# Nanobody mutations against a Fulvivirga kasyanovii protein

The target is the T9SS type A sorting domain-containing protein from Fulvivirga kasyanovii, possibly just one domain of it.

Target sequence: KSGELSVFPNPTSGVLNIKQDGRFSRITIYNLMGQVVLAKDIVFQNEVVMLSFLQPGQYILELTGKSESVKLNIQKHR

Starting nanobody, numbered sequentially along the chain: QVQLQESGGGLVQAGGSLRVSCAASGRTVSDYNMAWFRQAPGKEREFLAAMLTSGIKVYGDSVRGRFTISRDYAKNSVDLQLDGLRPEDTAVYYCAAARGQFLTLLARGMDYWGQGTQVTVSS

Backbone model:
Amino acid sequence: KSGELSVFPNPTSGVLNIKQDGRFSRITIYNLMGQVVLAKDIVFQNEVVMLSFLQPGQYILELTGKSESVKLNIQKHR
Amino acid sequence: QVQLQESGGGLVQAGGSLRVSCAASGRTVSDYNMAWFRQAPGKEREFLAAMLTSGIKVYGDSVRGRFTISRDYAKNSVDLQLDGLRPEDTAVYYCAAARGQFLTLLARGMDYWGQGTQVTVSS
């Protein structure tokens, strides 16, 4: 309910849904070499991020808020 | 330093439920970002759920809607309710903790680990 973060589907074929309670305001996606491959400000509790341009593989999704951040592993297939 | 001890694992039939518990000693559980991972034979540890110090709950997609993380202040524990269990959920379930406001929910991002509790789901 309140105070949740979820990222789905994972693995994804190119669409990533991010549900959060408004505490995060920015996403950054890195490849395994640590290079930024996408960065975007978010303002809504439900964000849709298109990743179809990325090669299949593993990536790190970072969500950044005012005083905290969290990194999650995501898999892009296809 | 915090010490973590998991309990509540066991054998359960598919469709069943278990509650695994991670008791902390030496420190209060609310002082840490607490996370549950699992590891099946031959696989890497998989992130399941976390309770951040801010109270935010984070769920991995494979368990979203089936597992529920909570704190139990009386037991100084972070618990994971496992519902709708499937044979694919069979694994050792590990509790982990990390300090700080910048959390990496990967095994290498955790500072402290418990010994694990076995969950076995039979068909």

All structures and outcomes here are computed predictions, with no laboratory measurement behind them.

## Round 1: Y59E

The starting nanobody is the first reference, meaning the best design so far. Its CDR2 residue Tyr59 rests against target Glu4 and makes backbone hydrogen bonds with target Leu5. What does Y59E do?

Result: The mutant is predicted to bind far worse, and no reliable complex emerges. Glutamate removes the aromatic surface and puts a negative charge near the target's Glu4, which probably repels it.

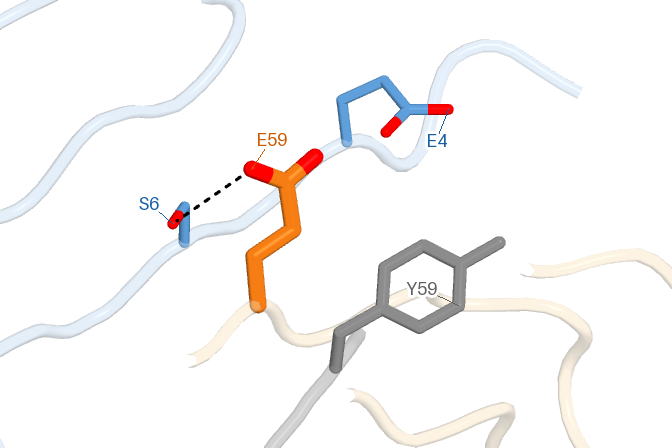
Y59E with target Glu4 and Ser6, showing the old side chain in gray, the new one in orange and target residues in blue. Each close-up shows one of several predicted models, with close polar atoms joined by dashes; the discussion ignores those that don't recur across predictions.

## Round 2: S54K

In the binder's CDR2, Ser54 hydrogen-bonds to target Glu68 and, through its backbone, to target Arg23. How does S54K fare?

Result: Lysine is predicted to weaken binding greatly, leaving the nanobody's placement uncertain. Although its charge could complement Glu68, its long chain probably cannot reproduce serine's short hydrogen bond, and the target's Arg23 may repel it.

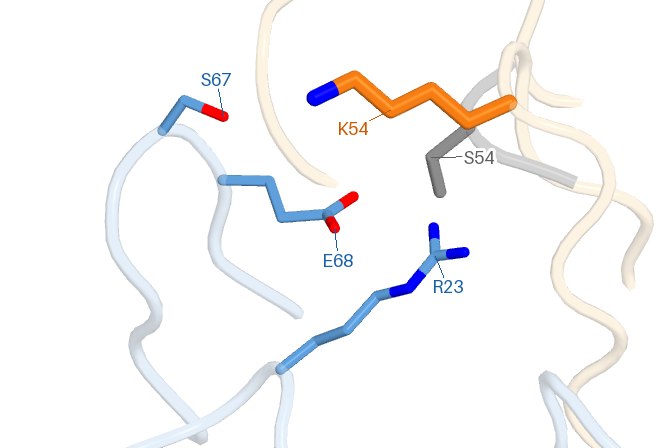
S54K overlaid on the reference pose, with target Arg23, Ser67 and Glu68.

## Round 3: Q101R

The binder's Gln101, in CDR3, lies against target Glu68 and pairs its backbone with target Ser69. What follows from Q101R?

Result: This design is predicted to bind better and becomes the reference. Arg101 keeps those contacts and also reaches target Ser67. A longer side chain likely covers more of this loop, and its positive charge should suit the acidic Glu68.

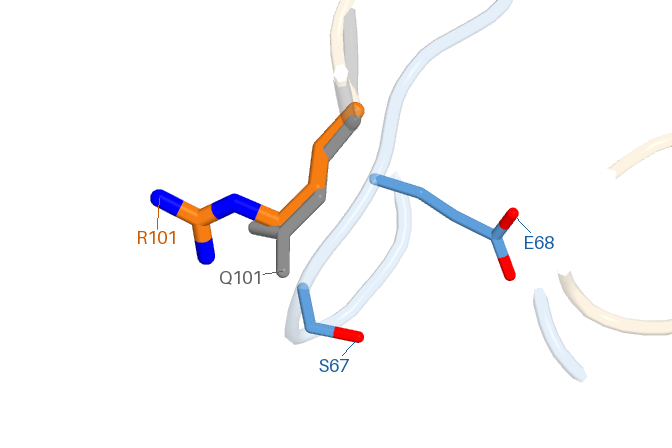
Q101R with target Ser67 and Glu68.

## Round 4: L103E

Leu103 in the binder's CDR3 forms backbone hydrogen bonds with target Ser69 and Lys71. How does the design respond to L103E?

Result: It is predicted to bind much worse, with no dependable binding geometry. The backbone contacts alone do not explain this. Leucine may help hold CDR3 in the shape needed for strand pairing, a job that a charged side chain would do poorly.

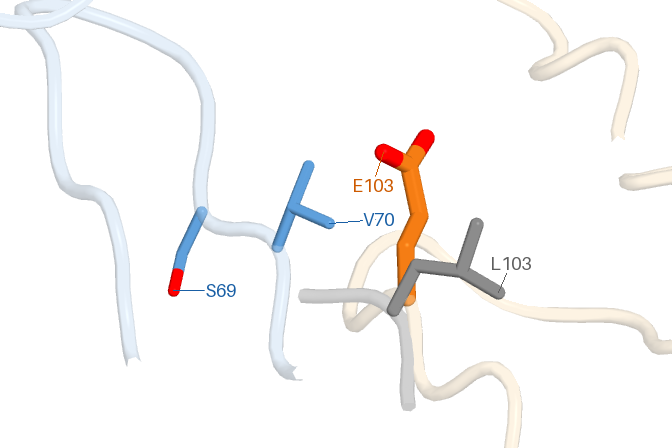
L103E with target Ser69 and Val70.

## Round 5: L52H

The binder's Leu52, in CDR2, only grazes target Glu68 and Val70. What is the effect of L52H?

Result: Histidine is predicted to weaken binding sharply, and the complex cannot be modelled with confidence. Such light contact says little about why. A rigid, polar ring may fit badly where leucine supports the neighboring binding loops.

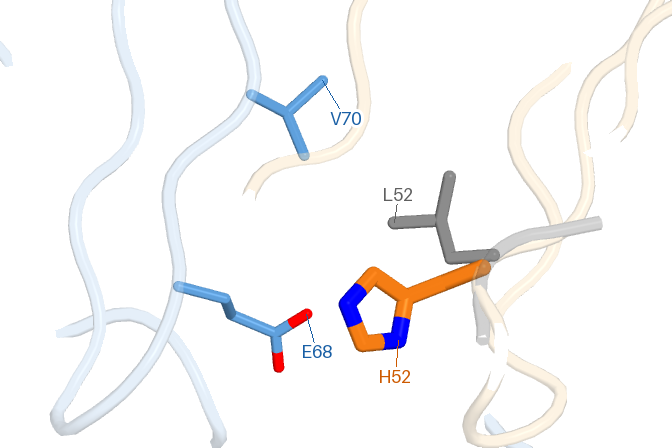
L52H superimposed on the reference pose, with target Glu68 and Val70.

## Round 6: G55K

Gly55 in the binder's CDR2 makes only faint contact with target Ser2 and Gly3. What happens with G55K?

Result: The mutation is predicted to strengthen binding, so it joins Q101R in the reference. Lys55 settles against target Ser2, and the binder's Phe102 gains contact with target Glu68. The lysine chain probably supplies surface that glycine lacks, though it is unclear whether its charge matters.

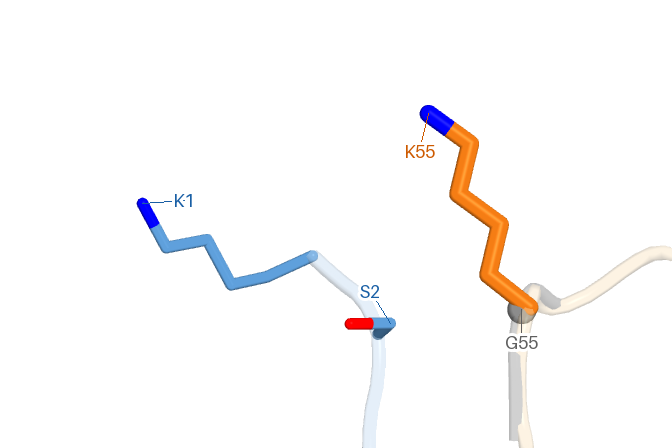
G55K with target Lys1 and Ser2.

## Round 7: I56D

The binder's Ile56, also in CDR2, sits against target Arg23 and Phe24. How does I56D compare with the reference?

Result: With aspartate, the nanobody is predicted to bind far worse and finds no convincing position on the target. Despite the positive charge of Arg23, this site likely needs a nonpolar group to cover Phe24 and the hydrocarbon part of the arginine.

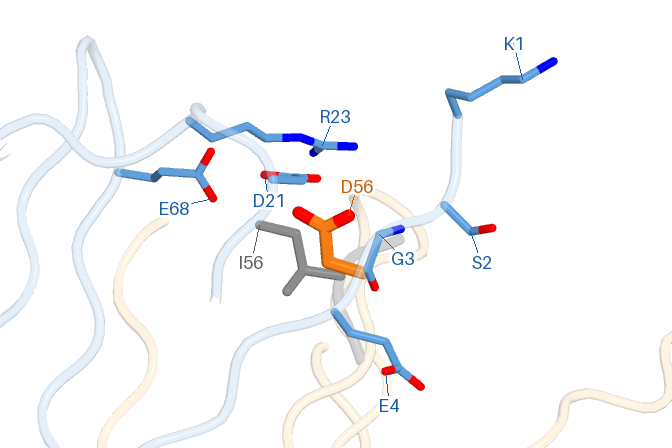
I56D laid over the reference pose, with target residues including Glu4, Asp21, Arg23 and Glu68.

## Round 8: I56N

The reference still has Ile56 against target Arg23 and Phe24. What does the uncharged substitution I56N do?

Result: Asparagine is also predicted to weaken binding greatly, again without a reliable complex. Negative charge therefore seems insufficient to explain the aspartate result. Both side chains are short and polar, which points to lost hydrophobic contact as the shared cause.

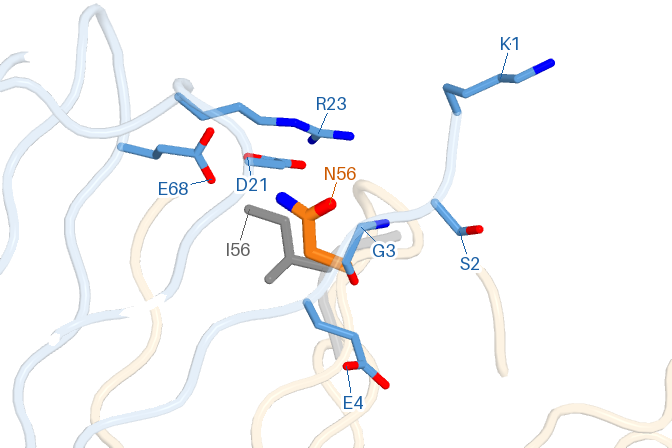
I56N overlaid on the reference pose, with target residues including Glu4, Asp21, Arg23 and Glu68.

## Round 9: S54G

The binder's Ser54 retains its hydrogen bonds to target Arg23 and Glu68. What comes of removing its side chain with S54G?

Result: The glycine variant is predicted to bind much worse, and its docking is uncertain. It has no hydroxyl to offer Glu68 and may loosen the CDR2 turn. Taken with S54K, this suggests that the site needs a side chain both small and able to hydrogen-bond.

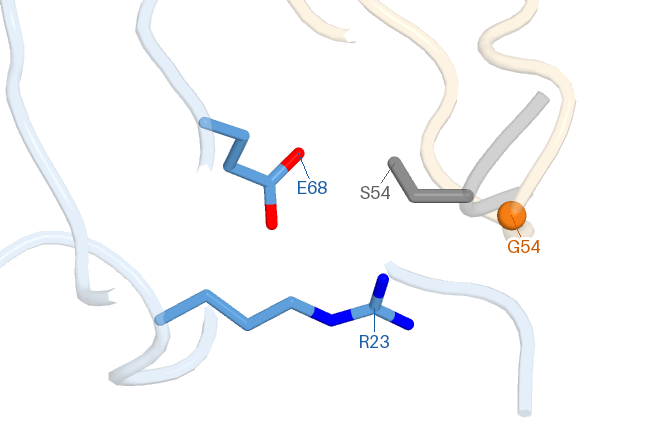
S54G superimposed on the reference pose, with target Arg23 and Glu68.

## Round 10: V58Y

Val58 of the binder touches target Leu5, within the stretch of CDR2 that pairs with the target's strand. How does V58Y perform?

Result: Tyrosine is predicted to weaken binding severely, and no trustworthy arrangement of the two proteins results. Valine is compact and well suited to strands. The much larger ring may crowd Leu5 and push the paired backbones apart.

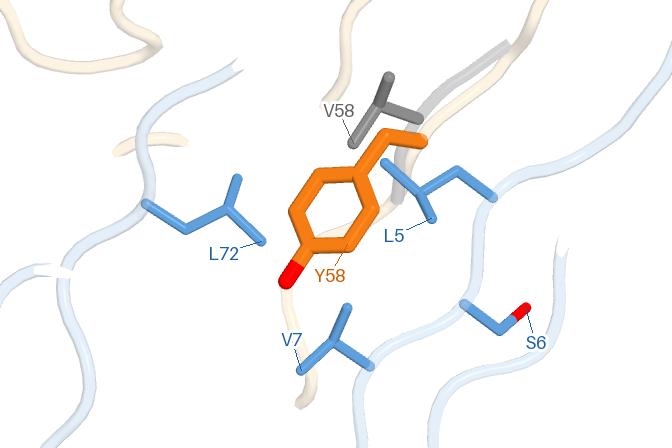
V58Y with target Leu5, Ser6, Val7 and Leu72.

## Round 11: L105V

In CDR3, the binder's Leu105 nestles against target Val70 and Leu72 and makes backbone hydrogen bonds with target Lys71. What does L105V change?

Result: This variant is predicted to bind far worse. Val105 keeps the Lys71 pairing and the Leu72 contact but loses Val70, while the binder's Arg101 lets go of target Ser67, Glu68 and Ser69. Valine is shorter and branches closer to the backbone, so it probably fits this hydrophobic patch poorly and shifts the loop.

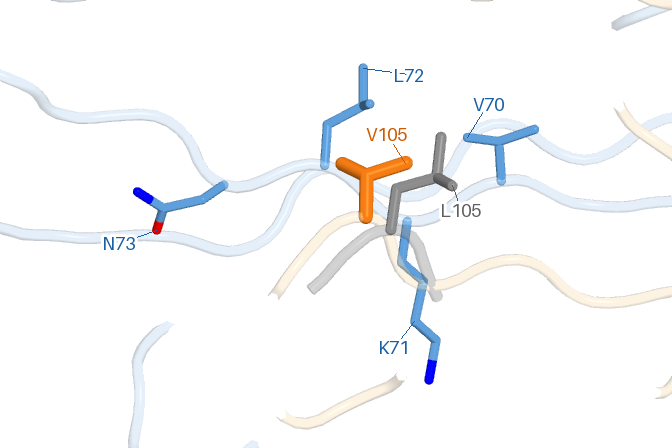
L105V with target Val70, Lys71, Leu72 and Asn73.

## Round 12: T104I

The binder's Thr104, in CDR3, lies alongside target Lys71. What is the outcome of T104I?

Result: Isoleucine is predicted to weaken binding greatly, with no well-defined complex. It keeps threonine's branching but replaces the hydroxyl with a larger nonpolar group. The contacts do not reveal whether the added bulk or the lost polarity is responsible.

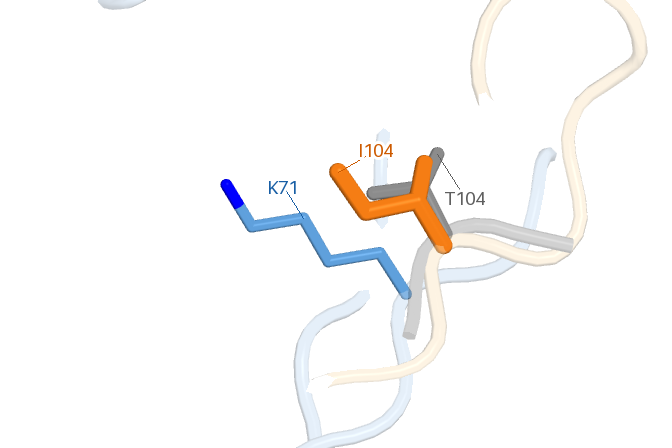
T104I with target Lys71.

## Round 13: L105I

The binder's Leu105 still contacts target Val70 and Leu72 and pairs with target Lys71. How does its isomer fare in L105I?

Result: The nanobody is predicted to bind much worse, even though Ile105 keeps all of those partners. The contacts therefore do not explain the drop. Isoleucine and valine both branch at the beta carbon, which suggests that this site depends on leucine's shape as well as its hydrophobicity.

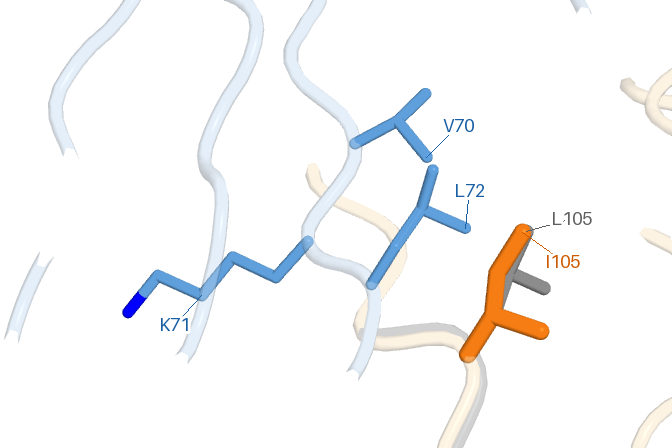
L105I with target Val70, Lys71 and Leu72.

## Round 14: I56L

Back in CDR2, the binder's Ile56 leans on target Arg23 and Phe24. What happens with I56L?

Result: Leucine is predicted to strengthen binding, and the reference now carries G55K+I56L+Q101R. Leu56 keeps both contacts and adds target Gly3, Glu4 and Leu5. Unlike aspartate and asparagine it stays nonpolar, and branching farther from the backbone than isoleucine likely lets it fill the space between the target's strand and loop.

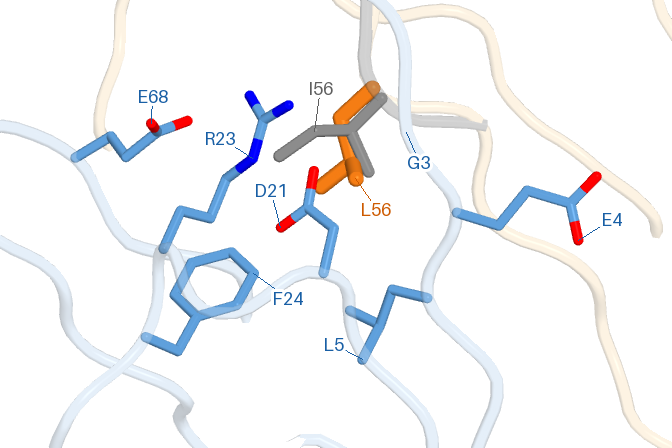
I56L with target residues including Gly3, Glu4, Leu5, Arg23 and Phe24.

## Round 15: L103D

The binder's Leu103 pairs its backbone with target Ser69 and Lys71. What does L103D do to the new reference?

Result: Aspartate is predicted to weaken binding greatly. Asp103 holds on to Lys71 but loses Ser69, and the binder's Arg101 loses target Glu68 and Ser69. A new contact between the binder's Leu106 and target Ile60 does not compensate. As with glutamate, an acidic side chain here probably destabilizes the strand pairing of CDR3.

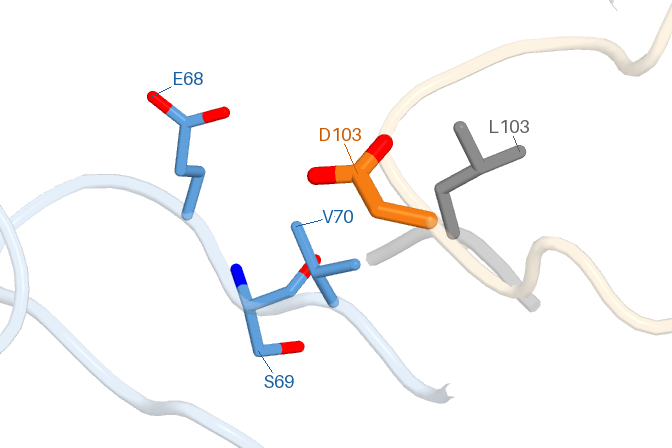
L103D with target Glu68, Ser69 and Val70.

## Round 16: L52F

In the current reference, the binder's Leu52 just brushes target Val70. How does L52F turn out?

Result: The mutant is predicted to bind worse, so the reference stays. Phe52 makes fuller contact with Val70, but the binder's Tyr59 loses its backbone pairing with target Leu5. The binder's Phe102 and Leu105 also part from target Glu68 and Leu72, respectively. As with histidine, a ring seems to fit poorly here, probably displacing both binding loops.

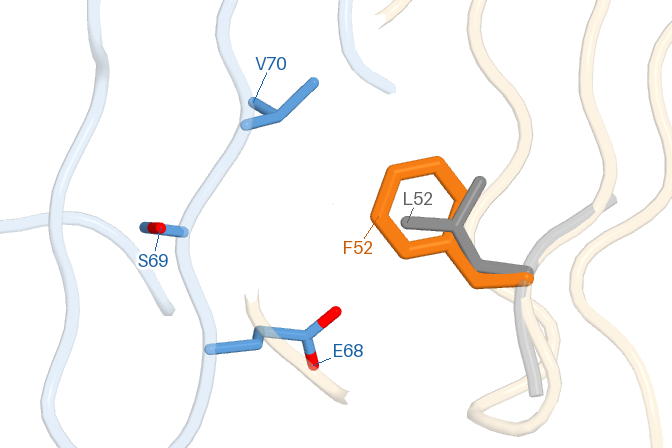
L52F with target Glu68, Ser69 and Val70.

## The final design

The best design carries G55K+I56L+Q101R. It is predicted to bind far better than the starting nanobody, and its interface is modelled with confidence.

Final sequence: QVQLQESGGGLVQAGGSLRVSCAASGRTVSDYNMAWFRQAPGKEREFLAAMLTSKLKVYGDSVRGRFTISRDYAKNSVDLQLDGLRPEDTAVYYCAAARGRFLTLLARGMDYWGQGTQVTVSS

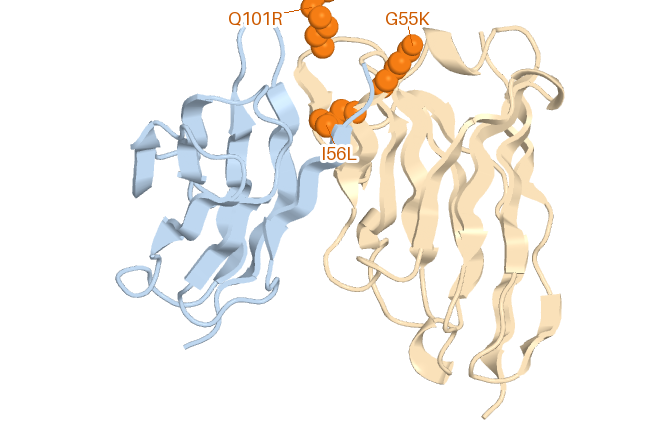
The whole final complex, with the target in pale blue, the binder in pale orange and the side chains that differ from the start as orange spheres.

## What the target wants from a binder

The predictions favor a binder that pairs its backbone with the target's strands on both sides. In CDR2, Lys57 and Tyr59 pair with the target's Gly3 to Leu5 stretch. In CDR3, Arg101, Leu103 and Leu105 pair with the target's Ser69 to Lys71 stretch. The binder's framework residues Asp61 and Arg64 add contacts around target Phe8, although they are untested here.

In the binder's CDR2, the favored side chains are a small hydrogen-bonding serine at 54, lysine at 55, a nonpolar leucine at 56, a compact valine at 58 and tyrosine at 59. In CDR3, they are a long, positive arginine at 101 near target Glu68, leucine at 103, threonine at 104 and leucine at 105 against target Val70 and Leu72.

The predictions disfavor acidic residues at binder positions 56, 59 and 103, asparagine at 56, and rings at 52 and 58. They also argue against lysine or glycine at 54, isoleucine at 104 and beta-branched residues at 105. Shape deserves as much attention as chemistry, since leucine is preferred over its isomer isoleucine at both 56 and 105.